Researcher: This site mixes greasy side chains with charged ones and exposed loop backbone, so a binder has to cover nonpolar surface while accommodating polar neighbours. The target is a CoA-binding domain-containing protein from Sulfolobales.

Target sequence: MSSEDELIKYILENYKNIATIGFSKDPSKPAHQVPKFLISKGYNVYPVNPSADEILGRKSYKSLLEIPDKIDVVEVFRPSSEVPKIVDEVLERVKQKGDVKVIWLQEGIRNDEAAEKARKAGLIVIQDRCMYKEYMKKIGRVENPPPVSKIE

Starting minibinder: SEEERRRRARMRAIYIIVLQILEQLKEEAEQNGSGLTAEEISDLIRRFRRGRGNREAYRRIIRQLMRRYPNQPVLQARLRQFLRELDQ

Structure prediction before any mutation:
């Protein structure tokens, strides 16, 4: 198991408070389906979506900085071009509140320069990995999980 | 035991993450020449690896980083988190 795979397993086992930037209201999208899956597994998920007041019965925050609760993981469902601004927001939150340990960029989302900046500050950065698929592989022990759209 | 397994997993995660911080600081020192020199950071890496699995060795390296980077508030916050985790 690689060092990244070991960190991924550790994150999923030990960090339960997740802020999801780009949490979609559209139930057909992975940006809705993956955080819904995480909720079903006992994670405390906080939507961050300025276009919504509420998603899945949970208050939707306009920004990461507005969440009063402790956050361990920032899950990102936003384009790669937005990641630098998201990293800066995470670093500001760490400075203000002393929380957040992980930035998790979902499948198809990568920005190596921004990731390097966050890692230098002591954060774990996971890029281009689906939290649902990693949970199924590392916690659920399912090597080839079905698409998240088929979980009901 | 389950407690023993959890403690080992925590120590391994701290090792991986702190080593990543040290490698990133070394790369920055090579490019920009700010802070500790790349040679000084290489020495910290060697000492950290030598102390793998030893909580006091980890604390010593973490405290050294806190002293040598006093004006990096985000890094300071994360280093304080590691010290708290080592006490668990």
């Amino acid at each position: 198991m690689s060092s990244e795979d070991e960190l991924i397993k550790y994150i999923l086992e030990n960090y339960k408070n997740i802020a999801t930037i780009g949490f979609s209201k559209d139930p057909s999208k992975p940006a809705h389906q993956v955080p819904k899956f995480l909720i079903s597994k006992g994670y405390n998920v906080y939507p961050v979506n300025p276009s919504a007041d509420e998603i899945l019965g949970r208050k939707s925050y306009k920004s990461l900085l507005e969440i009063p609760d402790k956050i361990d993981v920032v899950e990102v469902f936003r384009p790669s071009s937005e990641v630098p601004k998201i990293v800066d927001e995470v670093l500001e939150r760490v400075k203000q509140k002393g929380d957040v340990k992980v930035i998790w960029l979902q499948e198809g989302i990568r920005n190596d320069e921004a990731a390097e900046k966050a890692r230098k500050a002591g954060l774990i950065v996971i890029q281009d990995r689906c939290m649902y698929k990693e949970y199924m592989k590392k916690i659920g022990r399912v090597e080839n999980p079905p698409p998240v759209s088929k979980i009901e | 035991s389950e407690e023993e397994r959890r403690r080992r997993a925590r120590m391994r995660a701290i090792y991986i993450i702190v080593l990543q911080i040290l490698e990133q600081l070394k790369e920055e020192a090579e490019q920009n020449g700010s802070g500790l020199t790349a040679e000084e950071i290489s020495d910290l890496i060697r000492r950290f690896r030598r102390g793998r699995g030893n909580r006091e060795a980890y604390r010593r390296i973490i405290r050294q980083l806190m002293r040598r980077y006093p004006n990096q508030p985000v890094l300071q916050a994360r280093l304080r988190q590691f010290l708290r985790e080592l006490d668990q």

Modeller: All structures and outcomes here are computed, with no laboratory measurement behind them. The binder's helix 1 runs past target Leu7, Tyr10, Ile124 and Lys120, while its helix 4 meets target Leu91, Val94 and the loops around Gly98 and Gly122.

Researcher: What do R10P and L25K in helix 1 do, together with R78M in helix 4?

Modeller: They are predicted to destabilize the complex greatly, leaving no reliable pose. Proline may disrupt helix 1, and methionine cannot reproduce binder Arg78's hydrogen bond to the target's Gly122 backbone. The starting design remains the baseline.

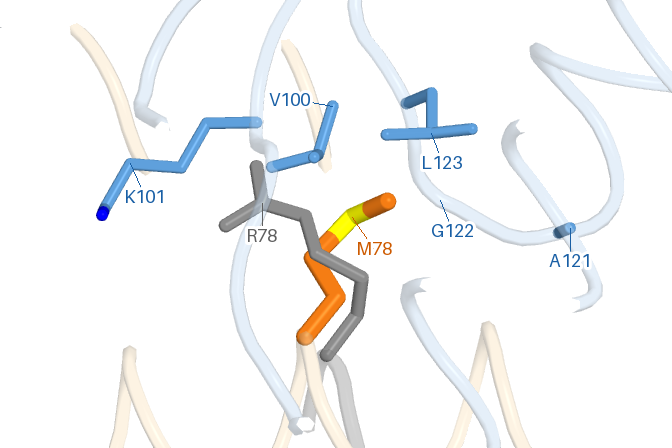
R78M laid onto the earlier pose near target Lys101 and Gly122, with the old side chain gray, the new one orange and target residues blue. In every panel, a dashed line is a polar contact in that particular model; some don't hold up in repeat predictions, and the text doesn't count them.

Researcher: And I16L in helix 1 with A77I in helix 4?

Modeller: That design is far superior by the score and becomes the baseline. Binder Leu16 keeps isoleucine's contacts with target Ser3 and Leu7, while Ile77 rests against target Val94, which alanine only grazed. Binder Gln20 also gains a hydrogen bond to target Arg119's backbone. Fuller nonpolar packing plausibly helps, though neither mutation can be credited alone.

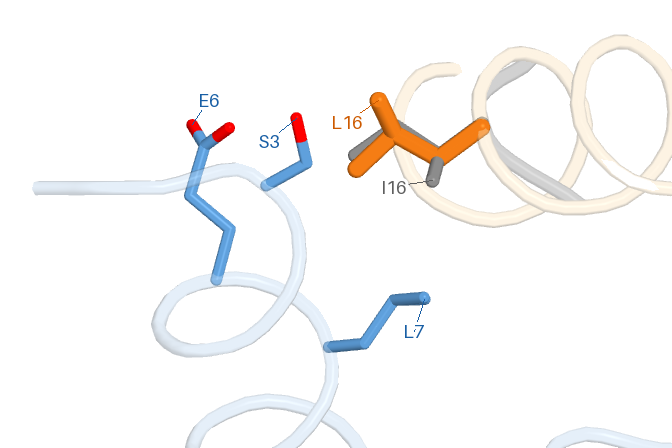
I16L beside target Ser3, Glu6 and Leu7.

Researcher: What about L16H and L25D in helix 1, plus L75Y in helix 4?

Modeller: The result is far inferior, with no dependable placement. Binder Leu16 lay against target Leu7, and Leu75 against target Ala121. A polar histidine or bulky tyrosine may fit those nonpolar contacts poorly.

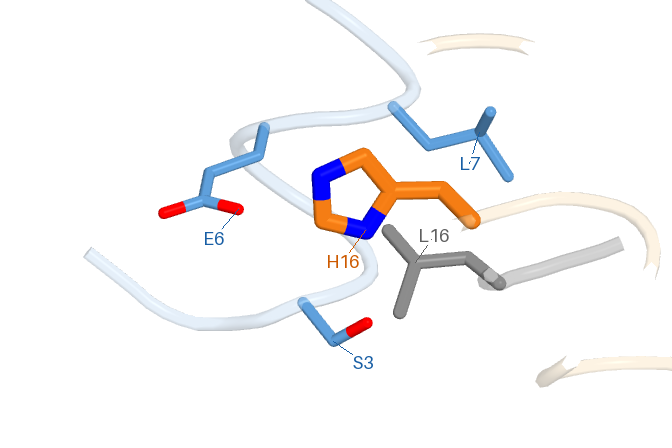
L16H beside target Ser3, Glu6 and Leu7.

Researcher: How does I17T in helix 1 fare alone?

Modeller: It is predicted to destabilize the complex. Binder Ile17 sits against target Leu7 and Ile124, whereas threonine hardly reaches them. A shorter, more polar side chain probably leaves that patch underfilled.

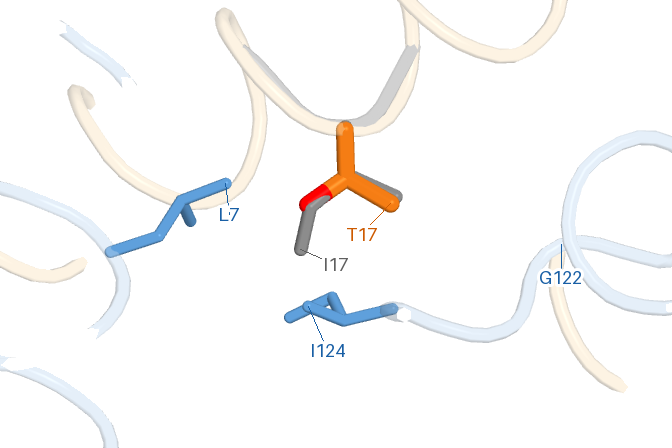
I17T near target Leu7, Gly122 and Ile124.

Researcher: Take A13V in helix 1, with V74W and E85Y in helix 4.

Modeller: By the score it is much inferior, and its pose is uncertain. Binder Ala13 faced target Tyr10, and Val74 nestled among target Leu91, Val94, Lys95 and Ala121. Larger side chains could crowd either spot.

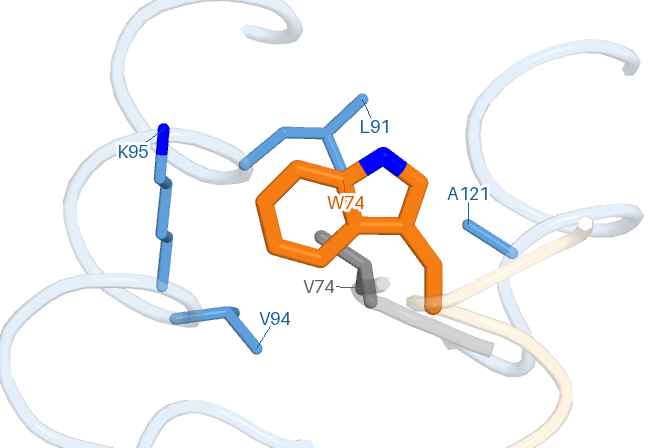
V74W among target Leu91, Val94, Lys95 and Ala121.

Researcher: What follows from R5N in helix 1 and Q81R in helix 4?

Modeller: A large predicted destabilization. Binder position 5 stays clear of the target, but Gln81's hydrogen bond to the target's Gly98 backbone disappears. The arginine lands near target Lys70 and Lys101, making repulsion a likely contributor.

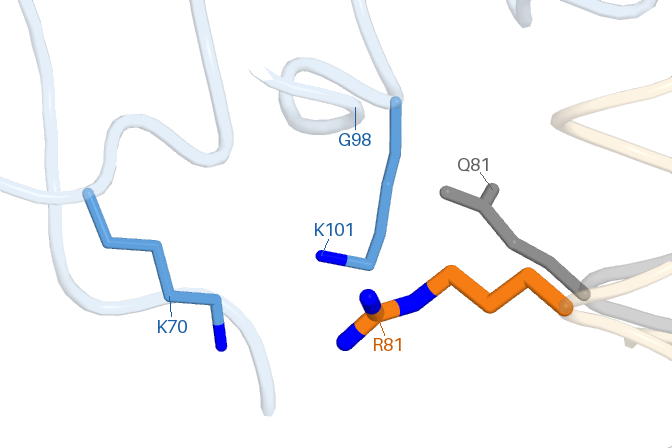
Q81R near target Lys70, Gly98 and Lys101.

Researcher: And Y58I in helix 3?

Modeller: The score is essentially unchanged, so the baseline stays. Neither side chain makes a lasting contact with the target.

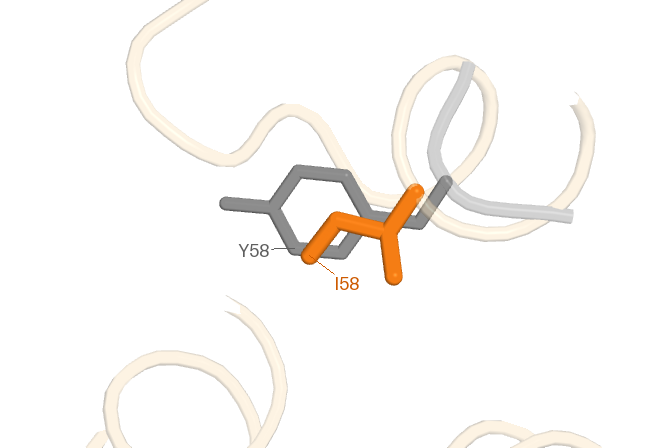
Y58I, with no target residue close enough to draw.

Researcher: What happens with I21H and L25Y in helix 1?

Modeller: The design is far inferior by the score. Binder Ile21 lay against target Gly122, and Leu25 skimmed target Lys120. Their replacements hydrogen-bond to the backbone of target Arg119 and Lys120, while binder Gln20 loses its own backbone bonds. The contacts don't readily explain so large a drop.

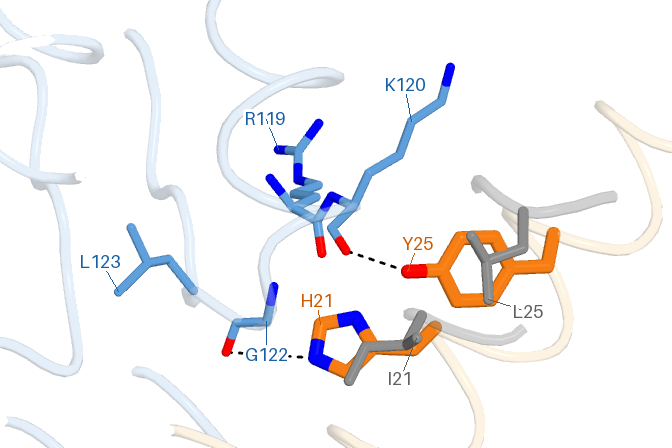
I21H and L25Y near target Arg119, Lys120 and Gly122.

Researcher: What does V74A in helix 4 do by itself?

Modeller: It is predicted to destabilize the complex. Alanine only brushes target Leu91, Val94 and Ala121, suggesting that valine's branches are needed to fill the space between them.

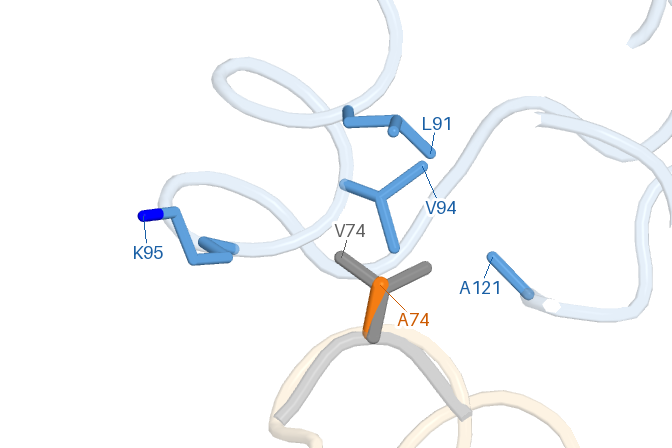
V74A among target Leu91, Val94, Lys95 and Ala121.

Researcher: How about I17W with E28R, both in helix 1?

Modeller: The pair is inferior to the baseline. Tryptophan gives up target Leu7, reaches Tyr15 and Lys101, and hydrogen-bonds to the Gly122 backbone, which binder Arg78 releases. Binder Glu28's salt bridge with target Lys120 becomes a meeting of like charges. Either change could be costly.

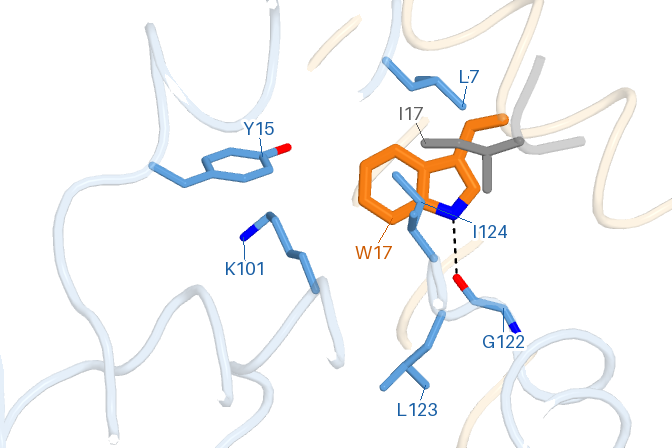
I17W near target Leu7, Tyr15, Lys101, Gly122 and Ile124.

Researcher: And L16R with I21A in the same helix?

Modeller: Strong destabilization is predicted, and no convincing pose emerges. Arginine puts a charge where binder Leu16 covered target Leu7, and alanine shortens the side chain that touched target Gly122. This design cannot separate the two.

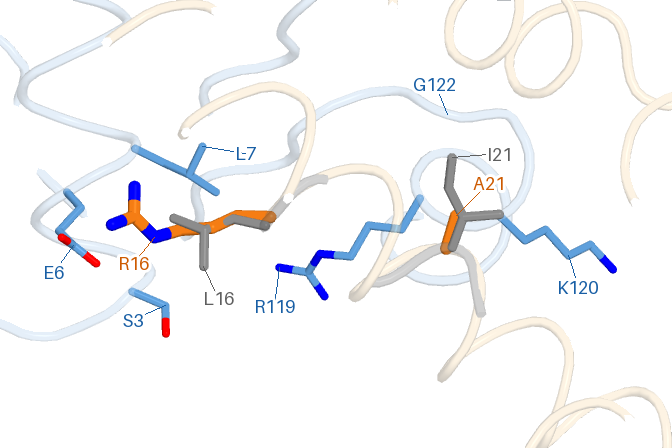
L16R and I21A laid onto the earlier pose near target Leu7, Lys120 and Gly122.

Researcher: Consider R12E and L16F in helix 1, with V74F in helix 4.

Modeller: That is far inferior, without a trustworthy pose. Binder Arg12 formed a salt bridge with target Glu6, which glutamate would be expected to repel. The rings may also be too large for the spaces beside target Leu7 and Val94.

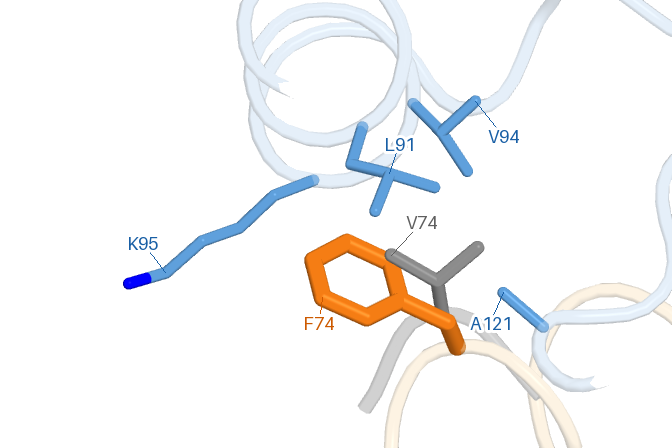
V74F among target Leu91, Val94, Lys95 and Ala121.

Researcher: What about Q24L in helix 1?

Modeller: It is predicted to stabilize the complex and becomes the baseline. Like glutamine, leucine lies against target Glu116, Arg119 and Lys120, probably suiting the hydrocarbon stems of those charged side chains better. Binder Gln20 loses its backbone hydrogen bonds here, so they appear dispensable.

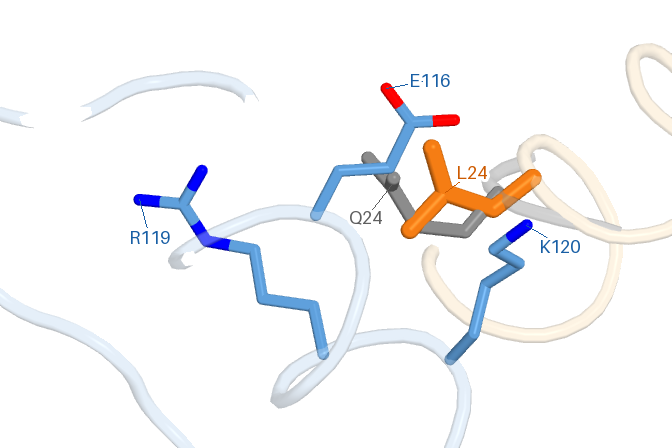
Q24L beside target Glu116, Arg119 and Lys120.

Researcher: How does V74A fare alongside F82L in helix 4?

Modeller: Far inferior by the score. Alanine again scarcely reaches target Leu91 and Val94, and binder position 82 loses its faint contact with target Gly122. Binder Glu28's salt bridge to target Lys120 goes too. The drop exceeds that of V74A alone, but the baseline also differs.

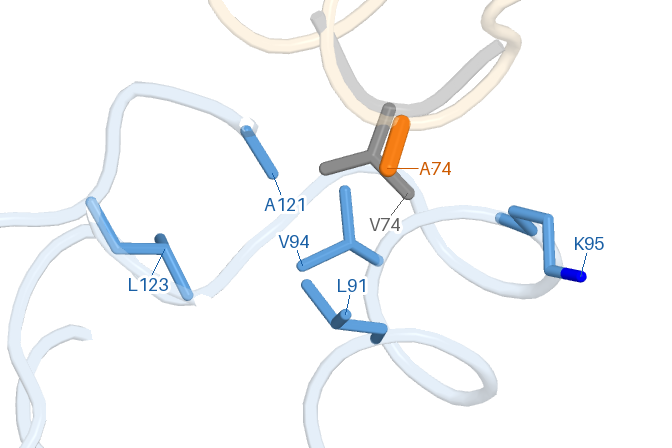
V74A near target Leu91, Val94, Ala121 and Leu123.

Researcher: And L75N alone, in helix 4?

Modeller: The prediction is a large destabilization. Asparagine still touches target Ala121, but binder Val74 loses target Leu91 and Val94, and binder Pro73 moves from target Lys95 to Lys120. Leucine seems to hold this end of the helix in position.

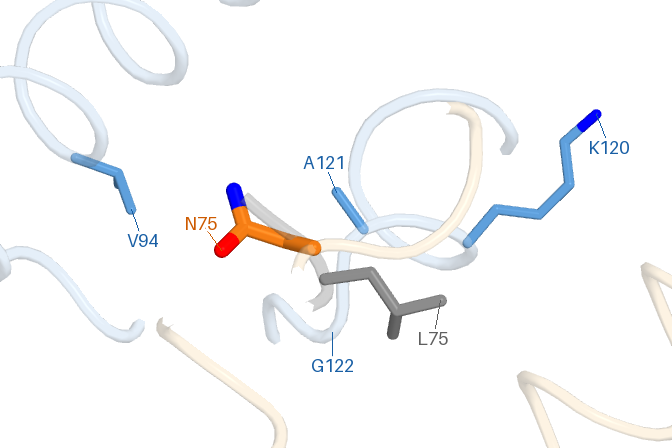
L75N near target Val94, Lys120 and Ala121.

Researcher: What do R78L and E85D in helix 4 give?

Modeller: A much inferior design. Binder Leu78 contacts target Val94, Gly122 and Leu123, and Asp85 gains a salt bridge with target Lys101, which glutamate only grazed. Arg78's hydrogen bond to the target's Gly122 backbone is gone, however, and may matter more than those gains.

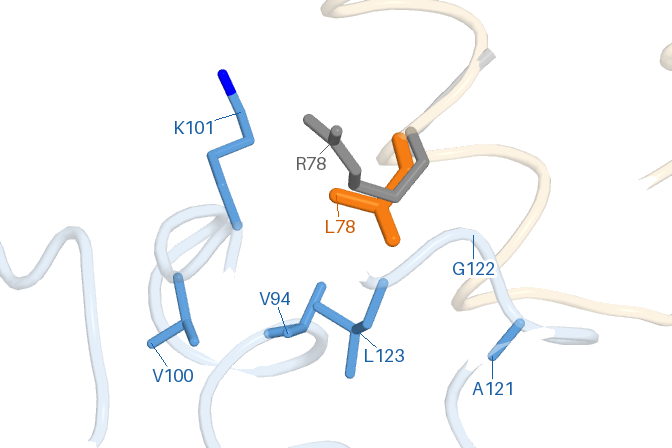
R78L near target Val94, Lys101, Gly122 and Leu123.

Researcher: What of L24R in helix 1 with V74E in helix 4?

Modeller: They are predicted to destabilize the complex severely. Binder Arg24 keeps target Lys120 but trades leucine's other contacts for a like charge near target Arg119. Binder Glu74 loses target Lys95 and Ala121 and presses an acid against Leu91 and Val94. Both look unfavorable.

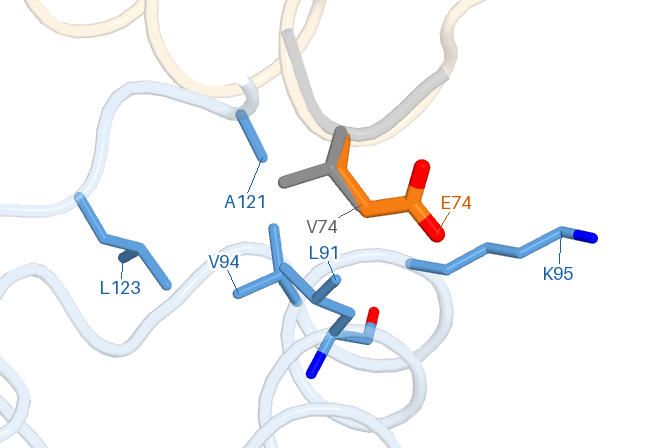
V74E near target Leu91, Val94, Lys95 and Ala121.

Researcher: How about I21A in helix 1, L36A in helix 2 and Q72R in a loop?

Modeller: This design is superior by the score and becomes the baseline. Binder position 21 shifts from target Gly122 to Lys120, while positions 36 and 72 remain off the interface. Binder Ile17, Leu25 and Arg78 gain contacts with target Gly122, Lys120 and Leu123, respectively. Alanine may let the helix settle closer, though its effect is not isolated. Its tolerance here points to L16R as the problem in the earlier pair.

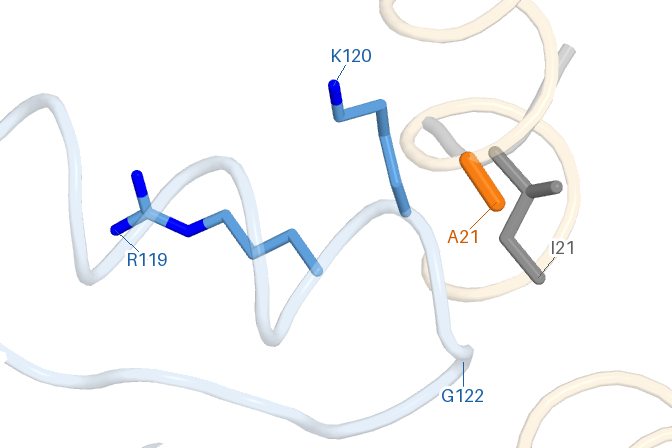
I21A near target Arg119, Lys120 and Gly122.

Researcher: And L16R, L25Y and E28D in helix 1?

Modeller: Marked destabilization is predicted, with no reliable pose. A charge again replaces the leucine facing target Leu7. The other mutations alter binder Leu25's packing and Glu28's salt bridge at target Lys120, so they may share the cost.

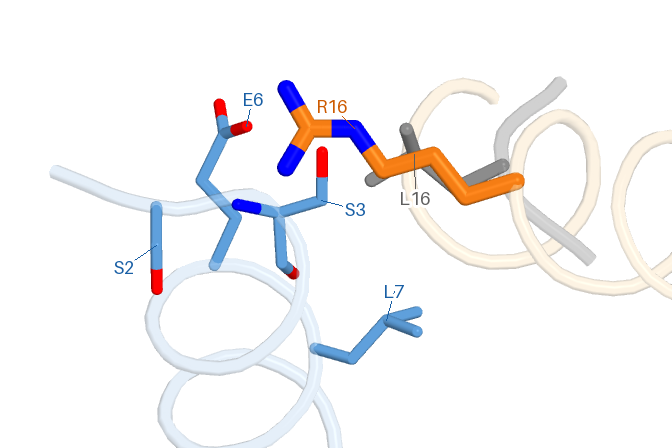
L16R laid onto the earlier pose near target Ser3, Glu6 and Leu7.

Researcher: Which design is best overall?

Modeller: The one carrying I16L, I21A, Q24L, L36A, Q72R and A77I. It is far superior to the start by the score, and its interface is predicted with confidence.

Final sequence: SEEERRRRARMRAIYLIVLQALELLKEEAEQNGSGATAEEISDLIRRFRRGRGNREAYRRIIRQLMRRYPNRPVLQIRLRQFLRELDQ

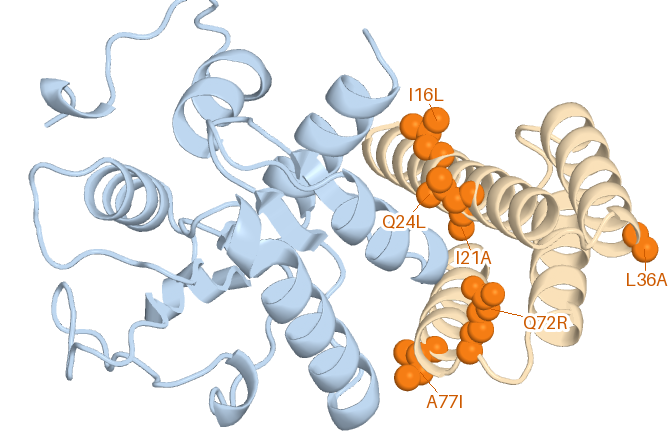
The final complex, with the target pale blue, the binder pale orange and side chains that differ from the start as orange spheres.

Researcher: What does this target want from a binder?

Modeller: The predictions favor medium-sized aliphatic side chains on two helices. In helix 1, binder Leu16 and Ile17 cover target Leu7 and Ile124, while Leu24 lies along the stems of target Arg119 and Lys120, with room for a small residue at binder position 21. In helix 4, binder Val74, Leu75 and Ile77 cover the patch formed by target Leu91, Val94 and Ala121. Single mutations give the clearest support at binder positions 17, 24, 74 and 75.

Evidence from combined mutations also favors keeping the polar partners: binder Arg78 and Gln81 for the target backbone at Gly122 and Gly98, and binder Arg12 and Glu28 for target Glu6 and Lys120. The predictions disfavor shrinking binder positions 17 or 74, making position 75 polar and, less certainly, placing rings or charges at 16 or 74 or adding positive charge beside the target's lysines and arginines.